The target is the RNA-binding protein KhpA from Staphylococcaceae.

Target sequence: MEKLIQTIIVPLVDYPENINISKDEQDSSITFSIDVHEEDVGRIIGKKGRMIKAIRTIVSGSMNEHGKKVFVEVN

Starting antibody Fv, with heavy (H:) and light (L:) chains each numbered sequentially: VH: EVQLVQSGAEVKKPGESLKISCKGSGYTFTRHFIGWVRQMPGKGLEWMGIIYPKYSITRYSPSFQGQVTISADKSITTAYLQWSSLKASDTAMYYCARGENYDILRYWGQGTLVTVSS VL: DIVMTQTPLSSPVTLGQPASISCRSSQSLPLLADNYYLSWLQQRPGQPPRLLIYDSNDRASGVPDRFSGSGAGTDFTLKISRVEAEDVGVYYCMQNLEDPNTFGGGTKVEIK

Predicted structure:
């Protein structure tokens, strides 16, 4: 999953070497934290906040058998 | 426990400046957006904008762009909403809220009443 | 901006009876799958808003199961299966699809 998120993010950023994706799994939820260069944060959020929603949607759809709620945060 | 504690009520005159605060605790402040919401007396809710405190990256509603300043000081886990010159129409309750997934507003402050009158 | 339209403006309800609140968006809110970018908030008299429902149908922690959300596309509903005295207040829908996030005009639930 982290690799999928990284694959989505790489073409969006100017500093792909600074991408770090971490996972925090709780009882009822999984949070993926996207860490990118400061100058790339706006690109991860996207116009009108739509990119981070699209990323969450893709990740949630890919994890449909997990049974846990998926959150995506910018770290 | 996640808490957002806002500064106390303010009574101001038109033209005065004001900075109100929202102190977060019980979580890692730099990992979550803080949003600001206005509620005019007897009215509904209006999204003013949101801040990512780690880098002080802000997004404003077009209705509030240039009207207020949203800022944060991560060293004291505090977000701010600021006016350089208040108008009577700024009289409202102002809430801060912590976002999840960017803008799902899960945790709310108690509100700061701002009254602007001659 | 996405316009959110709530009905009714006021919902007087007998204790123990159900209440139903509707919210319509000017644009479709689901992007894919089960991510319905809609929240419901409760504001009790004299209190800040409180998150009840996110993603159209997911209850926030600590929210009683008498509150349920449903809907897709542009039409969403909040139901309270049995209204209790503490449910008095104003309920708002909120779209979380794009900036600026926008709210419905509110629905006042009160005991008659």
């Amino acid at each position: 999953m982290e690799k999928l998120i990284q694959t989505i993010i790489v073409p969006l950023v100017d500093y792909p070497e600074n991408i770090n994706i971490s996972k925090d799994e709780q009882d009822s939820s999984i949070t993926f934290s996207i860490d990118v260069h400061e100058e790339d944060v706006g690109r991860i959020i996207g116009k009108k906040g739509r990119m981070i929603k699209a990323i969450r949607t893709i990740v949630s759809g890919s994890m449909n058998e997990h049974g846990k709620k998926v959150f995506v945060e910018v770290n | 426990e996640v808490q957002l504690v806002q500064s106390g009520a303010e009574v101001k005159k038109p033209g005065e400046s004001l900075k109100i605060s929202c102190k977060g605790s019980g979580y890692t402040f730099t990992r979550h957006f803080i949003g600001w919401v206005r509620q005019m007396p007897g009215k509904g809710l209006e999204w003013m904008g949101i801040i990512y405190p780690k880098y002080s990256i802000t997004r404003y509603s077009p209705s509030f762009q240039g009207q207020v300043t949203i800022s944060a000081d991560k060293s004291i886990t505090t977000a701010y909403l600021q006016w350089s010159s208040l108008k009577a129409s700024d009289t409202a309750m102002y809430y801060c809220a912590r976002g999840e997934n960017y803008d799902i507003l899960r945790y709310w402050g108690q509100g700061t009443l701002v009254t602007v009158s001659s | 901006d996405i316009v959110m339209t709530q009905t009714p403006l006021s919902s007087p309800v007998t204790l123990g009876q159900p209440a139903s609140i509707s919210c319509r968006s000017s644009q479709s809110l689901p992007l894919l799958a089960d991510n319905y970018y809609l929240s419901w908030l409760q504001q009790r008299p004299g209190q800040p808003p409180r998150l009840l429902i996110y993603d159209s149908n997911d209850r926030a922690s600590g929210v009683p199961d008498r509150f349920s959300g449903s809907g897709a596309g542009t039409d969403f509903t909040l139901k309270i299966s049995r209204v209790e005295a503490e449910d008095v207040g104003v309920y708002y829908c909120m779209q979380n699809l794009e900036d600026p996030n926008t709210f419905g005009g509110g629905t006042k639930v009160e005991i008659k």

All structures and binding outcomes here were predicted by computation, and none was measured in an experiment.

## Design 1: H:Tyr102→Trp

In CDR-H3, H:Tyr102 lay against Ile45, Gly49 and Ile52 of the target, whose residues carry no prefix. With tryptophan, computed binding fell sharply. The indole kept the isoleucines and reached Val74 but left Gly49, while H:Phe33 lost Ile45 and H:Arg59 lost its hydrogen bond to Gly42. The larger ring probably crowded its neighbours off the target.

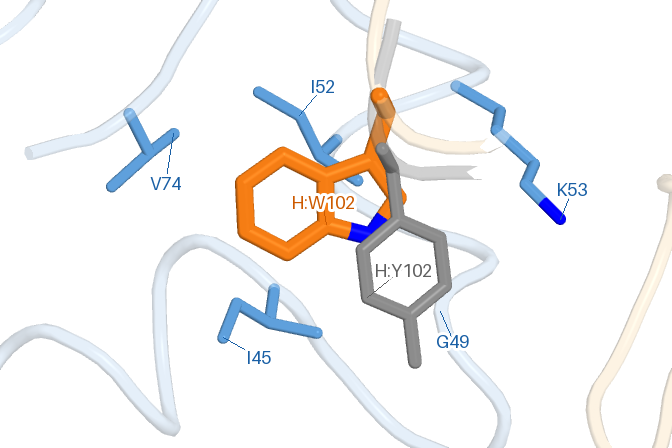
H:Tyr102→Trp, with the old side chain gray, the new one orange, and target residues Ile45, Gly49, Ile52, Lys53 and Val74 blue. In every panel, a dashed line is a polar contact in that particular model; the text counts only contacts that most of the models share.

## Design 2: L:Asn96→Thr

The backbone of L:Asn96, in CDR-L3, hydrogen-bonded to Lys53. Threonine was predicted to bind much worse than the parent sequence. That bond survived, and contacts elsewhere were both gained and lost, leaving no clear explanation. A β-branched residue may fit this loop poorly.

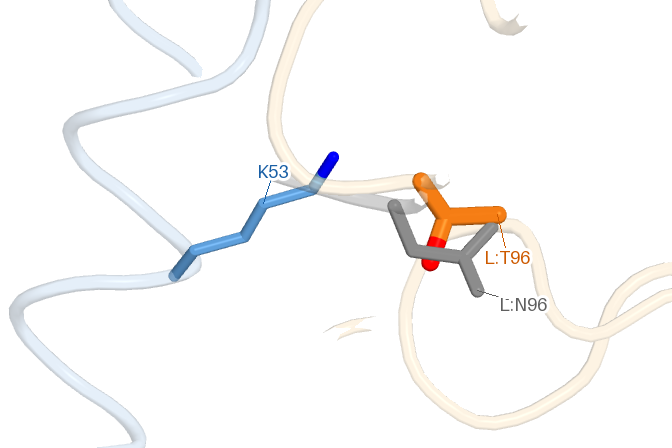
L:Asn96→Thr beside target Lys53.

## Design 3: H:Asn101→Leu

H:Asn101 in CDR-H3 touched Arg56 and Phe71, hydrogen-bonded to the Val72 backbone, and bonded through its own backbone to Glu73. Leucine came out about level in the prediction. It rested on Phe71 and Glu73 without those bonds, so nonpolar packing may have offset the loss.

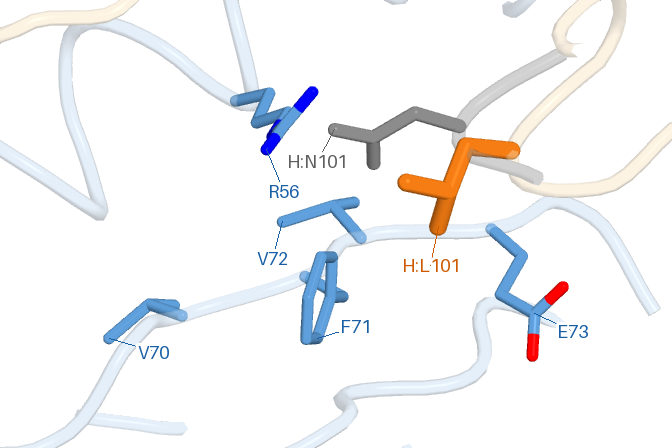
H:Asn101→Leu with target Arg56, Phe71, Val72 and Glu73.

## Design 4: H:Arg59→Trp

From CDR-H2, H:Arg59 hydrogen-bonded to the backbones of Gly42 and Gly46 and leaned on Ile45. The substitution was predicted to destabilize the complex severely. No reliable pose emerged, but a rigid indole presumably could not reproduce arginine's reach to those carbonyls.

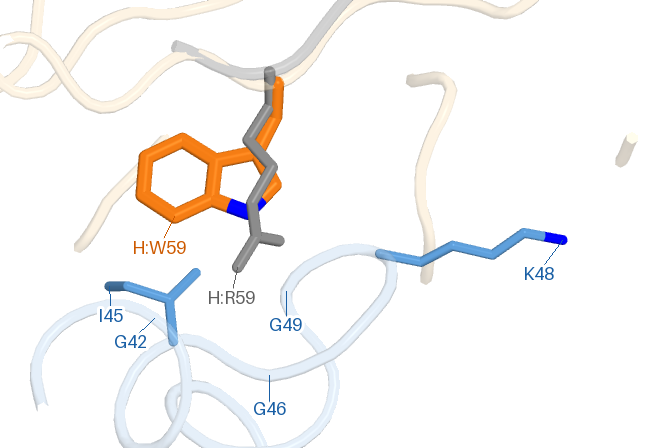
H:Arg59→Trp near target Gly42, Ile45 and Gly46.

## Design 5: H:Arg106→Met

H:Arg106 in CDR-H3 only grazed Phe71. Methionine left computed binding essentially unchanged. Its contact with Phe71 was just as marginal, suggesting that the charge here mattered little.

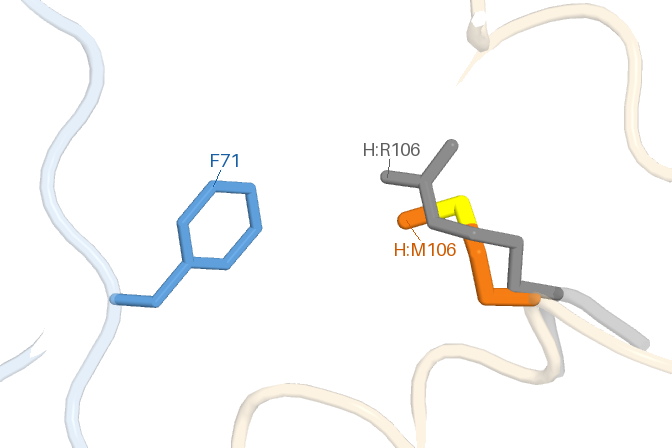
H:Arg106→Met beside target Phe71.

## Design 6: L:Leu31→Phe

L:Leu31 in CDR-L1 had no consistent contact with the target. Phenylalanine was predicted to bind about as well. It too stayed off the surface, and although nearby L:Ala33 and L:Asn35 picked up Ser60 and Arg56 respectively, these contacts brought no evident benefit.

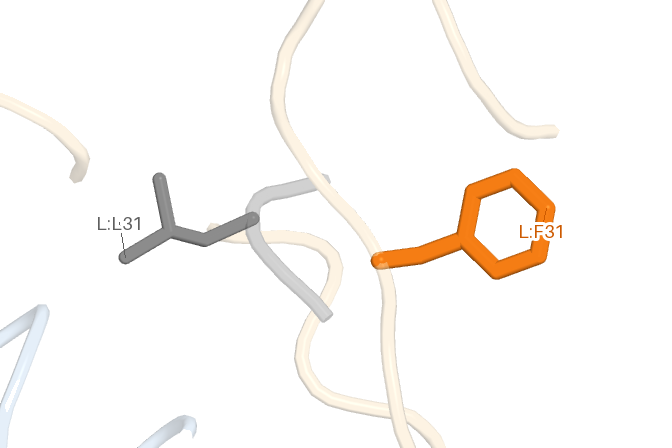
L:Leu31→Phe, with the old binder laid onto the new pose and no target residue near enough to draw.

## Design 7: L:Asn35→Leu

Also in CDR-L1, L:Asn35 brushed the helical residues Arg56, Thr57 and Ser60. Leucine came out ahead in the prediction, and this design became the parent sequence. The new side chain settled against Arg56, probably because the aliphatic stretch of an arginine offers a good surface for a nonpolar partner.

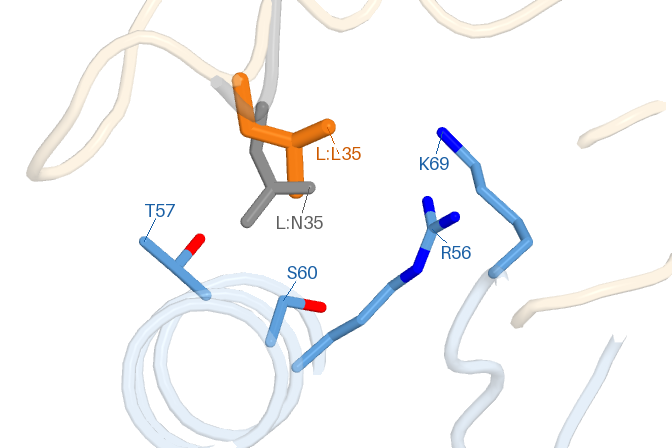
L:Asn35→Leu with target Arg56, Thr57, Ser60 and Lys69.

## Design 8: H:Asp103→Pro

H:Asp103 in CDR-H3 formed a salt bridge with Lys53. Computed binding went down steeply with proline, and the complex could not be modelled with confidence. Proline removes the charge and restricts the backbone, and either could have contributed.

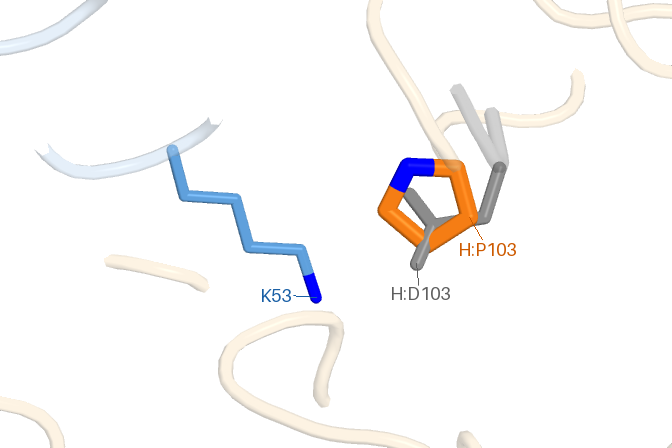
H:Asp103→Pro beside target Lys53.

## Design 9: H:Tyr52→Glu

In CDR-H2, H:Tyr52 lay against Val41, Val74 and Asn75 and hydrogen-bonded to the backbone at Val74 and Asn75. Glutamate was predicted to bind far worse. There was no dependable pose to inspect, though trading a ring for a carboxylate beside valines would be expected to cost packing and favorable solvation.

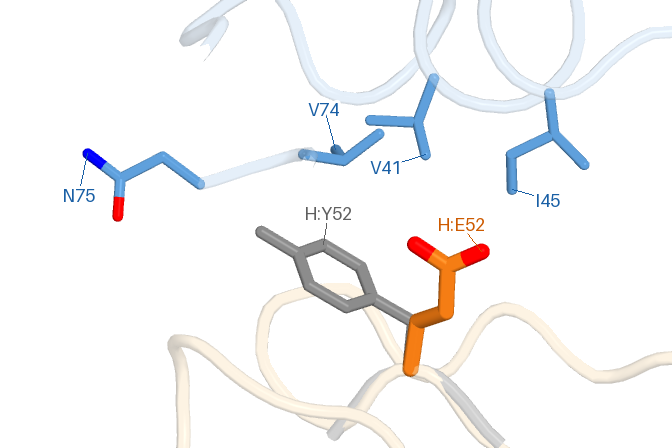
H:Tyr52→Glu laid onto the earlier design's pose, with target Val41, Ile45, Val74 and Asn75.

## Design 10: L:Leu97→Gly

L:Leu97 in CDR-L3 rested on Arg50. Glycine came out far behind in the prediction. It merely skimmed Lys48, and neighbouring L:Glu98 also stopped packing against Arg50. The leucine probably both covered the arginine and steadied the loop.

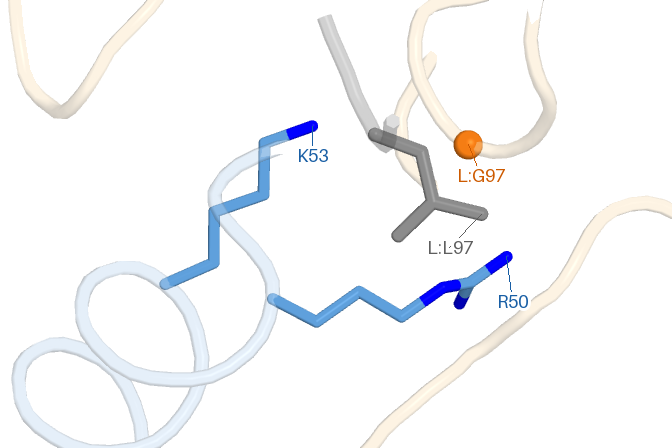
L:Leu97→Gly with target Arg50 and Lys53.

## Design 11: H:Arg31→Phe

H:Arg31 in CDR-H1 hydrogen-bonded to Asn75, the last residue of the target sequence. Computed binding hardly moved with phenylalanine. The ring lay against Asn75 instead, suggesting that this peripheral bond was replaceable.

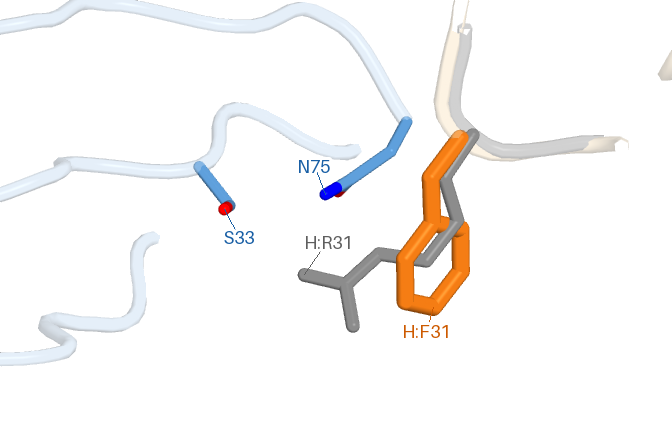
H:Arg31→Phe near target Ser33 and Asn75.

## Design 12: L:Tyr37→Ala

L:Tyr37 in CDR-L1 lay along Lys53 and hydrogen-bonded to that residue's backbone and to Thr57. Alanine was predicted to destabilize the complex greatly. It made no lasting target contact, and L:Asp55 lost its salt bridge to Lys69. A methyl group was probably too small to fill the space against the helix.

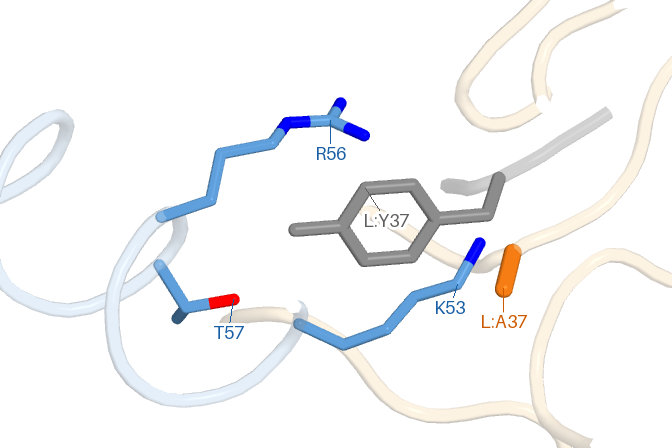
L:Tyr37→Ala with target Lys53, Arg56 and Thr57.

## Design 13: H:Arg31→Asn

This substitution put a short, neutral amide in place of the arginine bonded to Asn75. The design was predicted to bind much like the parent sequence. Asparagine touched Asn75 without the bond, again pointing to a tolerant position. H:Glu100 also came near the like-charged Glu73, with no apparent net cost.

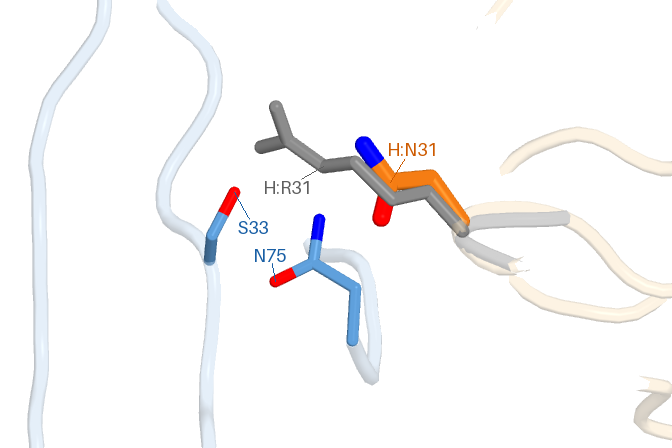
H:Arg31→Asn near target Ser33 and Asn75.

## Design 14: H:Tyr52→Phe

Phenylalanine kept the ring of H:Tyr52 but removed the hydroxyl that bonded to the Val74 and Asn75 backbone. Computed binding went up, and the substitution joined L:Leu35 in the parent sequence. The ring still met Val74 and Asn75, though no longer Val41, and H:Lys54 lost its bond to the Asn75 backbone. These losses do not explain the gain; perhaps burying the hydroxyl had cost more than its bonds repaid.

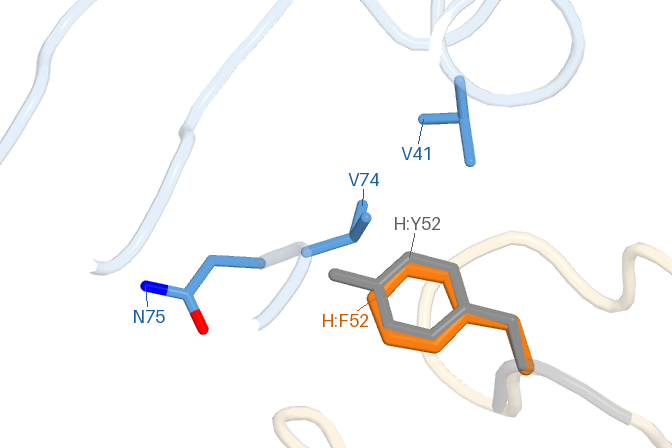
H:Tyr52→Phe with target Val41, Val74 and Asn75.

## Design 15: L:Tyr37→Ile

Isoleucine replaced the tyrosine spanning Lys53 and Thr57 with a β-branched aliphatic side chain. It fell a long way behind in the prediction. Packing against Lys53 remained, but the hydrogen bonds were gone, and isoleucine's shape may have fitted too poorly to compensate.

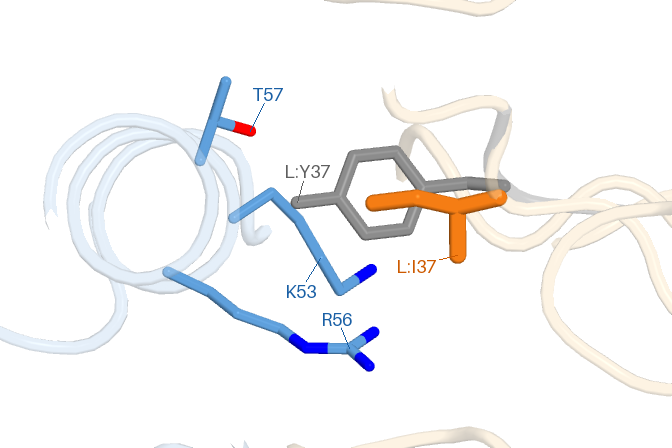
L:Tyr37→Ile with target Lys53, Arg56 and Thr57.

## Design 16: H:Asp103→Tyr

The aspartate paired with Lys53 gave way to a large, neutral ring. This design was predicted to bind much worse. Tyrosine touched Lys53 and Arg56 and hydrogen-bonded to the latter, but the salt bridge vanished, H:Phe52 moved from Val74 and Asn75 to Ile45, and H:Phe33 lost Ile45. Together with the proline result, this suggested a need for a compact acid.

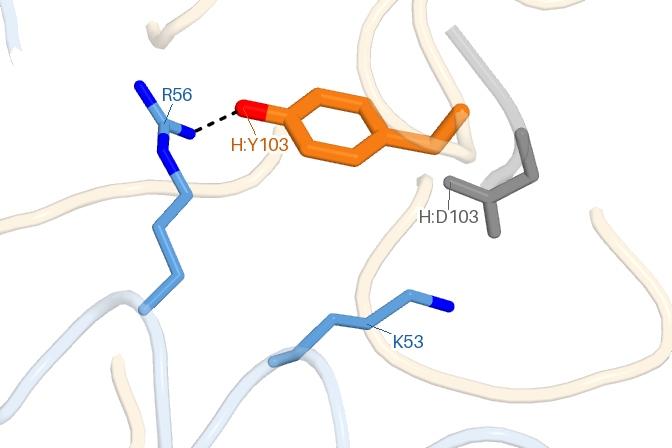
H:Asp103→Tyr beside target Lys53 and Arg56.

## Design 17: H:Asn101→Gln

Glutamine added a methylene to H:Asn101, which sat between Arg56 and the strand from Phe71 to Glu73. The substitution was predicted to stabilize the complex and was carried into the parent sequence. It preserved the packing and the bonds to Val72 and Glu73, and added a hydrogen bond to Arg56. The longer amide probably bridged helix and strand in a way that leucine could not.

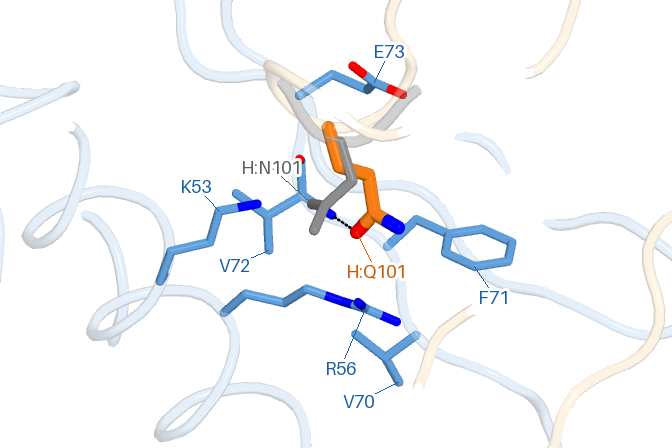
H:Asn101→Gln with target Lys53, Arg56 and Val70 through Glu73.

## Design 18: L:Tyr37→Leu

Leucine took the place of the tyrosine bonded to Lys53 and Thr57. Computed binding held roughly steady, and the parent sequence kept tyrosine. Leucine lay against Lys53 without hydrogen bonds, while L:Leu35 reached Thr57. Well-shaped bulk therefore seemed to matter more than the hydroxyl. Isoleucine had also touched Lys53, so branching may explain the difference, although the two were tried in different parent sequences.

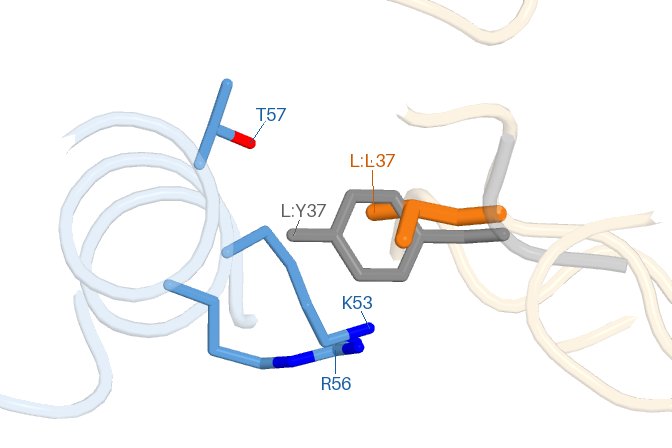
L:Tyr37→Leu with target Lys53, Arg56 and Thr57.

## What the predictions favor

The best overall was design 17, carrying L:Asn35→Leu + H:Tyr52→Phe + H:Asn101→Gln. It was predicted to bind far better than the start, with a confidently modelled interface.

Its sequence: VH: EVQLVQSGAEVKKPGESLKISCKGSGYTFTRHFIGWVRQMPGKGLEWMGIIFPKYSITRYSPSFQGQVTISADKSITTAYLQWSSLKASDTAMYYCARGEQYDILRYWGQGTLVTVSS VL: DIVMTQTPLSSPVTLGQPASISCRSSQSLPLLADLYYLSWLQQRPGQPPRLLIYDSNDRASGVPDRFSGSGAGTDFTLKISRVEAEDVGVYYCMQNLEDPNTFGGGTKVEIK

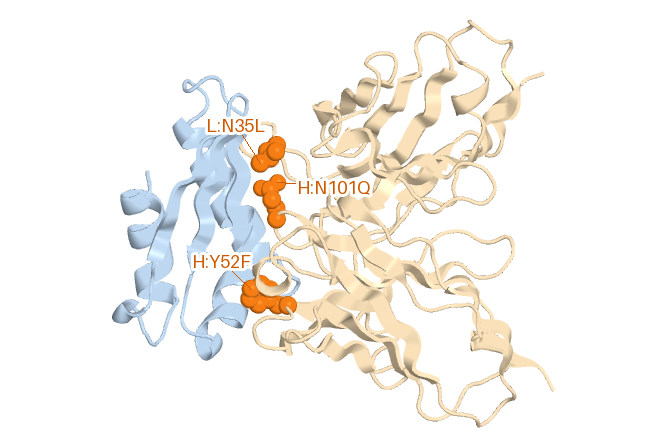
The whole final complex, with the target pale blue, the binder pale orange and the side chains that differ from the start as orange spheres.

Along the target's helix from Arg50 to Thr57, the predictions favored a compact acid at H:103 for Lys53, leucines at L:35 and L:97 against Arg56 and Arg50, and tyrosine or leucine at L:37. Glutamine at H:101 linked that helix to the neighbouring strand. Around Ile45 they preferred tyrosine at H:102 and arginine at H:59, with its reach to the backbone, and beside Val74 a plain aromatic ring at H:52. L:Asp55, L:Asp58 and L:Glu98 paired with basic target residues but were never varied.

H:31, H:106 and L:31 tolerated what was tried. The predictions argued against tryptophan at H:59 or H:102, an acid at H:52, loss of the acid at H:103, β-branching at L:37 or L:96, and stripping back the side chain at L:37 or L:97.